Designing a minibinder against a Streptomyces MarR regulator

A tryptophan followed by two leucines marks a hydrophobic stretch of helix on the target, a MarR-family DNA-binding transcriptional regulator from Streptomyces. Every structure and binding effect described here is a computational prediction, not a measurement.

Target sequence: MPSPADPEAFSLAYHLLHLSYLVIADLESHIHRPRGWTLPGFRLMFKLWLLGPTQPARLAEISAMSRSSVTNAVNTLERDGLVERRRLPDDGRAIAIGLTAAGAEAVQEAFAEQSRREQQWFTTLDAEERATLTDLIIRVLTARPEDAA

Starting binder, 94 residues: GPEELAAEIIALLEAREADFKRADELIRRIRELARRSREDFREFLRALAEAAPPGKDLREEAETLVDRAESFPPLYIADTLGDIIKADVVRKSR

Each trial changes the binder and is compared with the parent sequence, the best design so far.

1. What follows from changing arginine 68 to phenylalanine and threonine 80 to valine? Arg68 rests against target Leu50 and hydrogen-bonds to its backbone, while Thr80 touches target Leu50 and Leu51. The pair is predicted to impair binding severely and is dropped. No reliable bound arrangement emerges, so the new contacts are unknown. Phenylalanine's side chain cannot supply that hydrogen bond, which may contribute.

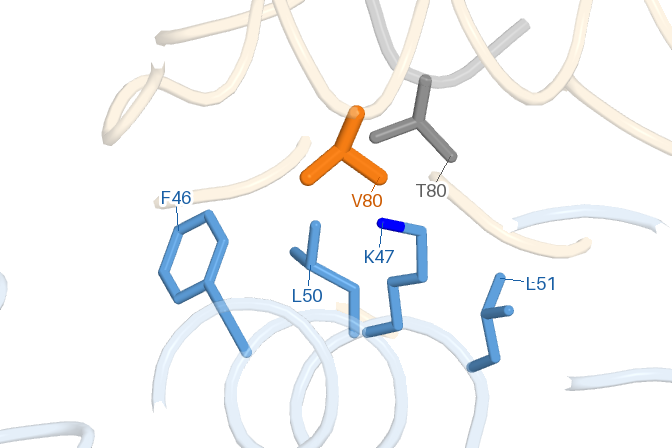
Threonine 80 to valine beside target Phe46, Lys47, Leu50 and Leu51, with the old side chain gray, the new one orange and target residues blue. Dashes in these pictures mark polar contacts in a single prediction; a bond that most other predictions lack is treated as absent in the text.

2. How does the binder fare with isoleucine 84 to phenylalanine and alanine 87 to isoleucine? Ile84 meets target Leu51, and Ala87 lies against target Glu61 and Ile62. This is a poorer predicted binder, so the parent sequence stays. Both replacements keep those partners and Phe84 adds target Ile62, but the binder shifts, perhaps to accommodate the bulk.

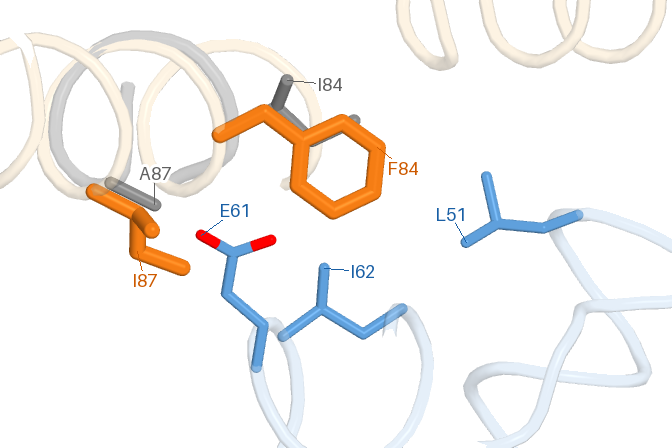
Isoleucine 84 to phenylalanine and alanine 87 to isoleucine near target Leu51, Glu61 and Ile62, with the old binder overlaid on the new pose.

3. What about arginine 28 to serine with alanine 87 to histidine? Arg28 touches target Thr142, and Ala87 touches target Glu61 and Ile62. The combination is computed to be unfavorable and is discarded. Ser28 only grazes the target, His87 keeps alanine's partners, and binder Lys21 loses its salt bridge to target Glu146. Either lost helix 2 contacts or crowding at 87 could be responsible.

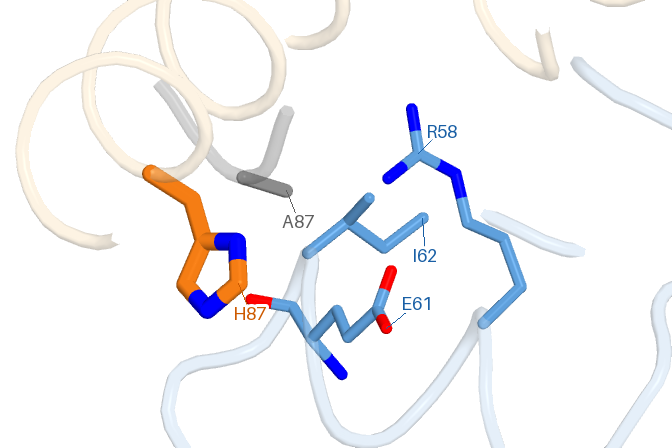
Alanine 87 to histidine beside target Arg58, Glu61 and Ile62.

4. What happens with arginine 28 to tyrosine and phenylalanine 72 to tyrosine? Arg28 contacts target Thr142, while Phe72, in a loop, covers target Trp49 and Leu50. Predicted binding is about the same, and the parent sequence stands. Tyr28 hydrogen-bonds to target Asp135 and touches Ile138, while Tyr72 preserves the ring's packing. The gains may offset losses elsewhere, including binder Lys21's salt bridge.

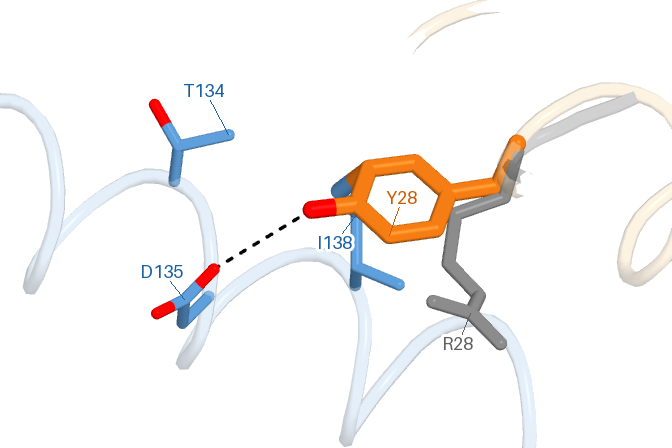
Arginine 28 to tyrosine near target Thr134, Asp135 and Ile138, with the old binder overlaid on the new pose.

5. What comes of lysine 21 to methionine and arginine 68 to histidine? Lys21 pairs with target Glu146, and Arg68 bonds to the backbone of target Leu50. The changes are predicted to be harmless but are not kept. Met21 gives up the salt bridge, suggesting it is dispensable. His68 retains both the hydrogen bond and the packing, apparently standing in for arginine.

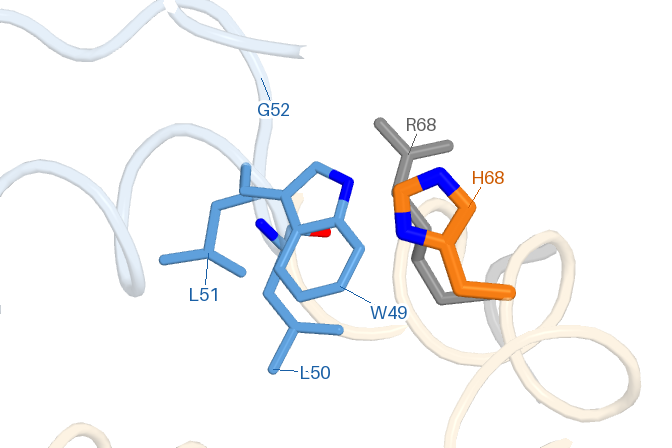
Arginine 68 to histidine beside target Trp49, Leu50, Leu51 and Gly52.

6. How do threonine 64 to glutamate and isoleucine 84 to phenylalanine affect binding? Both original residues touch target Leu51. The variant is expected to be a much weaker binder and is dropped. Both replacements still reach Leu51, Phe84 adds target Ile62, and helix 2 contacts rearrange as in trial 2, implicating the shared phenylalanine. Placing a charge against leucine may add a further cost.

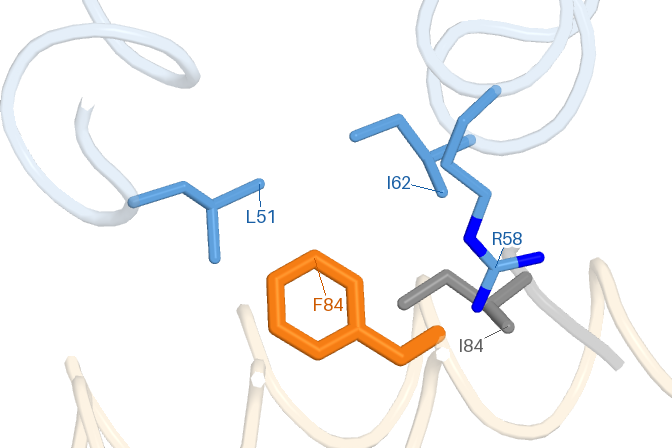
Isoleucine 84 to phenylalanine beside target Leu51, Arg58 and Ile62.

7. What results from isoleucine 77 to phenylalanine and isoleucine 84 to tyrosine? Ile77 just brushes target Leu50, while Ile84 sits against Leu51. The pair is computed to be highly unfavorable, leaving the parent sequence in place. The complex cannot be modelled with confidence. A ring at 84 again accompanies a loss, suggesting limited room, though Phe77 may contribute.

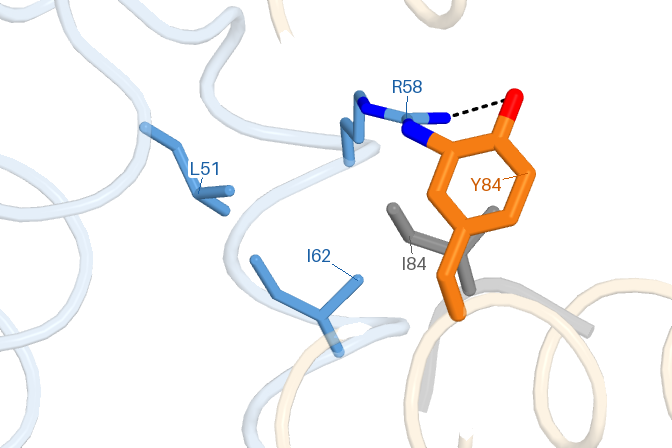
Isoleucine 84 to tyrosine beside target Leu51, Arg58 and Ile62.

8. What about glutamate 70 to arginine with valine 90 to lysine? Neither original residue has a lasting target contact. Together the changes are predicted to improve binding, and both enter the parent sequence. The new side chains also lack steady partners, although binder Glu61 now touches target Leu51 and binder Lys86 no longer sits near the like-charged target Arg144. The contacts offer no direct explanation for the gain.

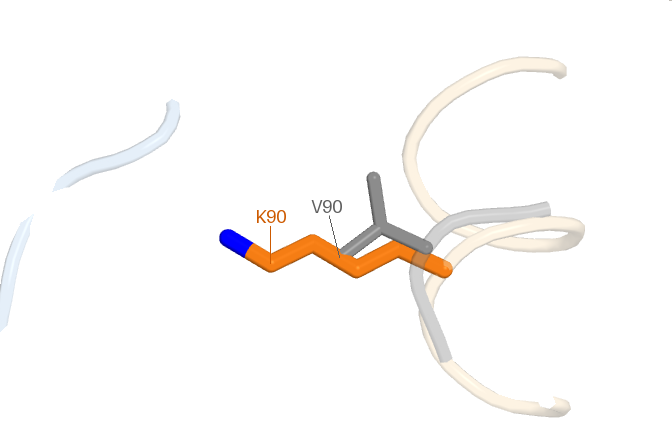
Valine 90 to lysine, with no target residue near enough to draw.

9. What follows from tyrosine 76 to phenylalanine and aspartate 83 to glycine? Tyr76 touches target Phe46 and Phe111 and hydrogen-bonds to Gln114, while Asp83 forms a salt bridge with target Lys47. The computed effect is neutral, and neither change is kept. Phe76 retains the Phe46 contact, and Gly83 only skims target Ile62. The lost polar interactions seem to contribute little overall.

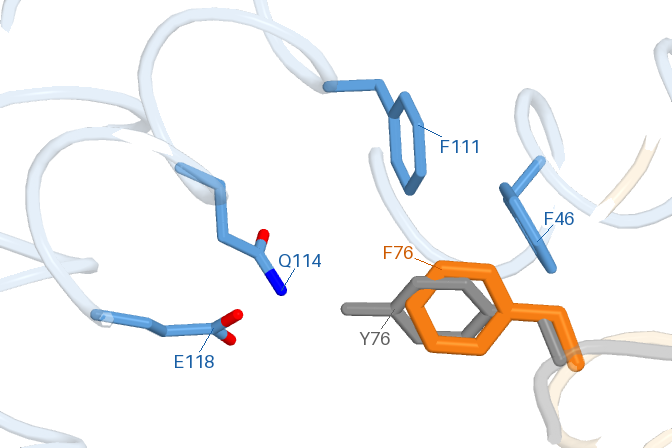
Tyrosine 76 to phenylalanine among target Phe46, Phe111, Gln114 and Glu118.

10. How does the binder fare with alanine 87 to arginine and arginine 94 to asparagine? Ala87 meets target Glu61 and Ile62, whereas Arg94 has no steady partner. The pair is predicted to be harmful and is set aside. Arg87 keeps target Glu61 and gains a salt bridge to Glu146 but loses Ile62, while Asn94 remains free. Alongside trials 2 and 3, this suggests that 87 suits a small residue.

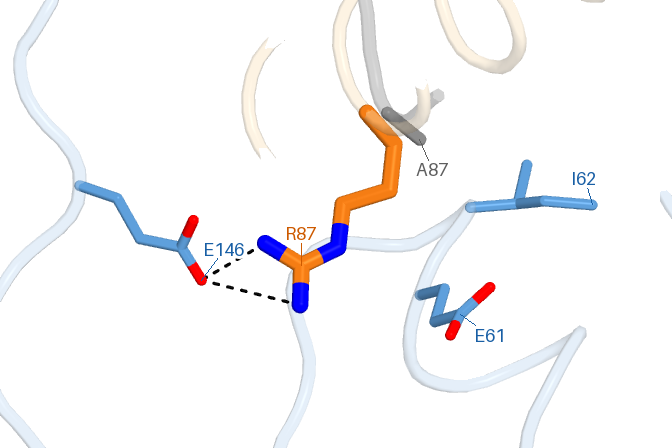
Alanine 87 to arginine near target Glu61, Ile62 and Glu146, with the old binder overlaid on the new pose.

11. What happens with isoleucine 77 to valine and threonine 80 to tryptophan? Ile77 grazes target Leu50, and Thr80 spans Leu50 and Leu51. A far poorer predicted binder results, so the parent sequence stays. Val77 has no steady contact, while Trp80 touches target Phe46 and Leu50 but misses Leu51. Binder Ile84 and Ala87 also lose contacts, suggesting that the large ring disturbs the seating of helix 5.

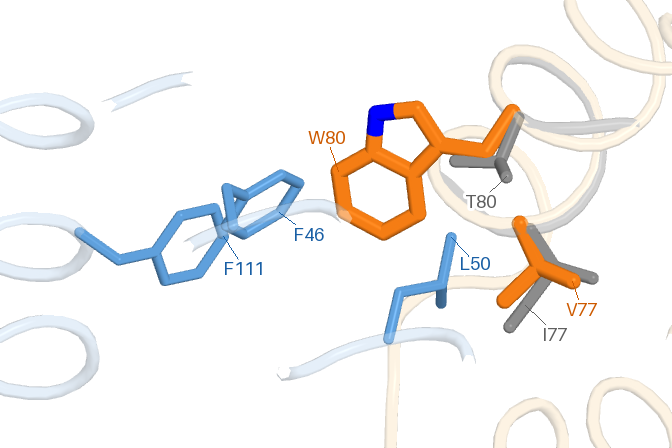
Threonine 80 to tryptophan and isoleucine 77 to valine near target Phe46, Leu50 and Phe111, with the old binder overlaid on the new pose.

12. What comes of isoleucine 77 to methionine and aspartate 83 to arginine? Ile77 lightly touches target Leu50, and Asp83 pairs with target Lys47. Binding is expected to change little, and the variant is not adopted. Met77 settles against Leu50, while Arg83 puts a positive charge near Lys47. Added packing may balance that repulsion and the loss of binder Arg68's hydrogen bond to Leu50.

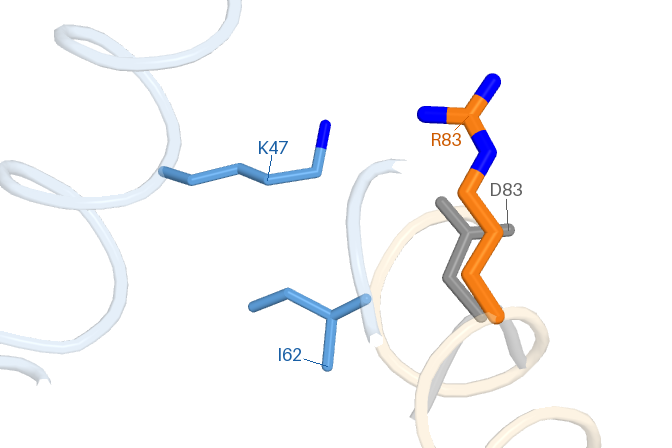
Aspartate 83 to arginine near target Lys47 and Ile62, with the old binder overlaid on the new pose.

13. How do threonine 64 to tyrosine and leucine 65 to tryptophan affect binding? Both helix 4 residues lean on target Leu51. The changes are predicted to impair binding greatly and are discarded. Tyr64 spreads over target Leu50, Leu51 and Gly52. Trp65 bonds to the Leu50 backbone, while binder Arg68 loses both its bond and its packing there. The rings may crowd out a better-fitting arrangement.

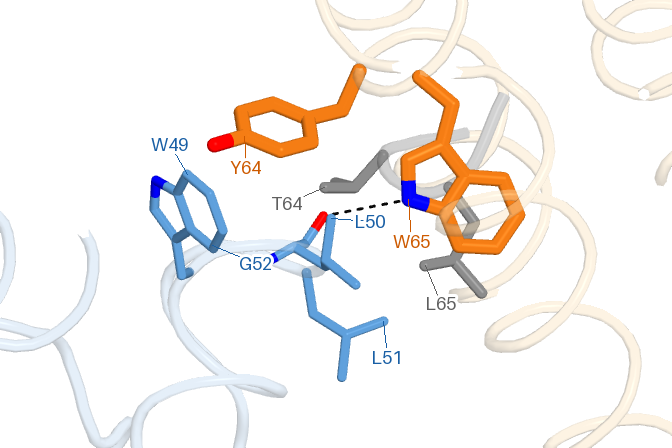
Threonine 64 to tyrosine and leucine 65 to tryptophan beside target Trp49, Leu50, Leu51 and Gly52.

14. What about arginine 35 to glutamine with glutamate 61 to isoleucine? Arg35 pairs with target Asp135 and touches Ile138, while binder Glu61 pairs with target Arg58 and touches Leu51. The changes are predicted to be harmless, and the parent sequence remains. Gln35 keeps the Ile138 contact, but Ile61 hardly reaches the target. Both salt bridges disappear, perhaps cheaply because water competes for such charges.

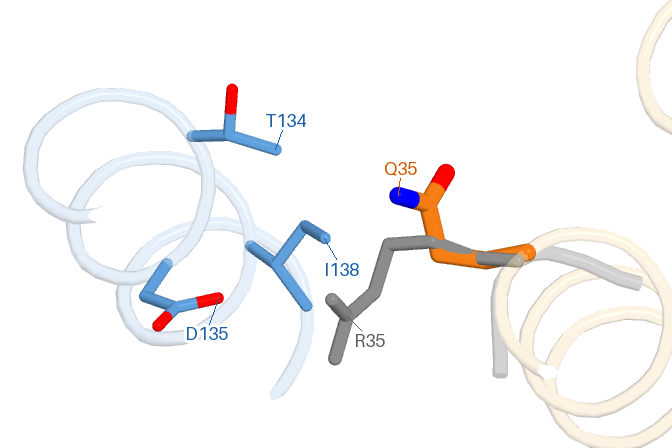
Arginine 35 to glutamine beside target Thr134, Asp135 and Ile138.

15. What results from arginine 68 to asparagine and aspartate 83 to isoleucine? Arg68 now bonds to the backbones of target Trp49 and Leu50 and lies against Leu50, while Asp83 pairs with target Lys47. This variant is expected to be a weaker binder and is dropped. Asn68 keeps only the Leu50 hydrogen bond, and Ile83 touches target Ile62. Since other replacements at 83 are tolerated, the shorter reach at 68 is the likelier cause.

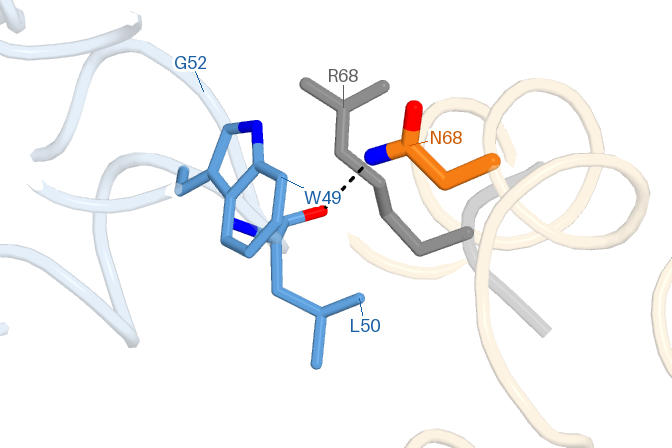
Arginine 68 to asparagine beside target Trp49, Leu50 and Gly52.

16. What follows from arginine 68 to lysine and isoleucine 77 to leucine? Arg68 holds the backbones of target Trp49 and Leu50, and Ile77 skims Leu50. The pair is computed to be about neutral and is not carried forward. Lys68 bonds to the Trp49 backbone, and both new residues press against Leu50. Lysine probably serves because, like arginine, it combines a hydrogen-bond donor with a nonpolar stem.

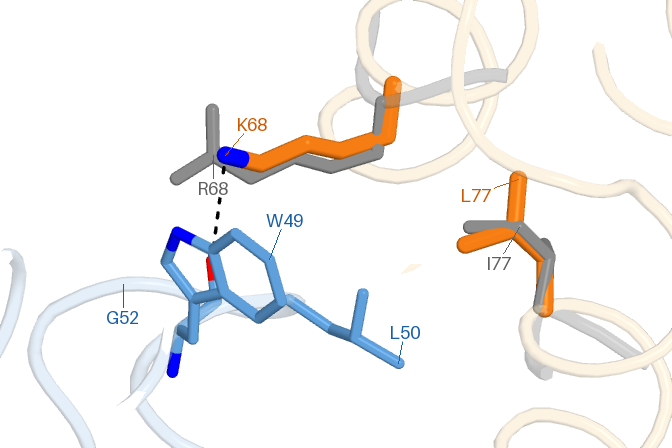
Arginine 68 to lysine and isoleucine 77 to leucine beside target Trp49, Leu50 and Gly52.

17. What happens with aspartate 24 to glycine and arginine 91 to lysine? Asp24 now only brushes target Arg144, while Arg91 pairs with target Glu61 close to the like-charged Arg58. The changes are predicted to be helpful, and both are kept. Gly24 grazes target Thr142. Lys91 keeps the salt bridge and adds packing against target Glu61, though it remains near Arg58. That closer fit may help, but neither change is tested alone.

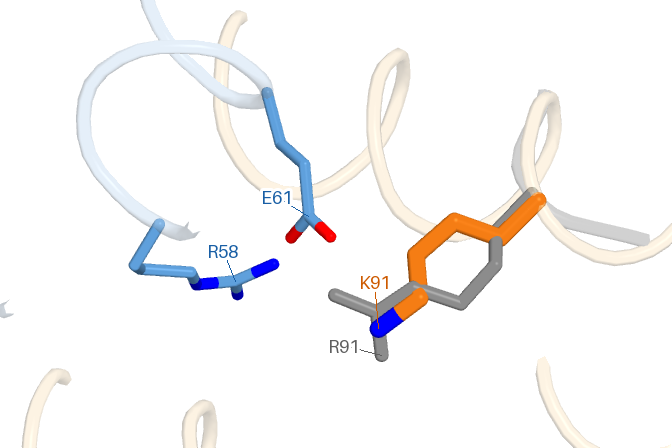
Arginine 91 to lysine near target Arg58 and Glu61, with the old binder overlaid on the new pose.

The best design combines aspartate 24 to glycine, glutamate 70 to arginine, valine 90 to lysine and arginine 91 to lysine. It is a far better predicted binder than the start, with a confidently modelled interface.

Final sequence: GPEELAAEIIALLEAREADFKRAGELIRRIRELARRSREDFREFLRALAEAAPPGKDLREEAETLVDRARSFPPLYIADTLGDIIKADVKKKSR

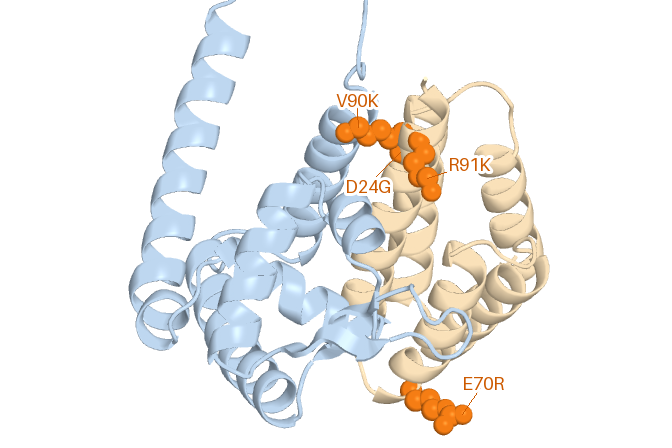
The final complex, with the target pale blue, the binder pale orange and side chains that differ from the start as orange spheres.

The predictions favor a binder that surrounds target Leu50 and Leu51 with modestly sized side chains: Thr64, Leu65, Thr80 and Ile84. Binder position 68 appears to need both a hydrogen bond to the target backbone and packing against Leu50, which arginine, histidine and lysine provide. Aromatic residues at 72 and 76 cover target Trp49 and Phe46, with either phenylalanine or tyrosine tolerated.

Around this core, the predictions favor alanine at 87, Arg70 together with Lys90, and Gly24 together with Lys91, while several salt bridges appear dispensable. They argue against aromatic rings at 64, 65, 80 or 84, larger residues at 87, and phenylalanine or asparagine at 68, although each of these warnings rests on paired changes.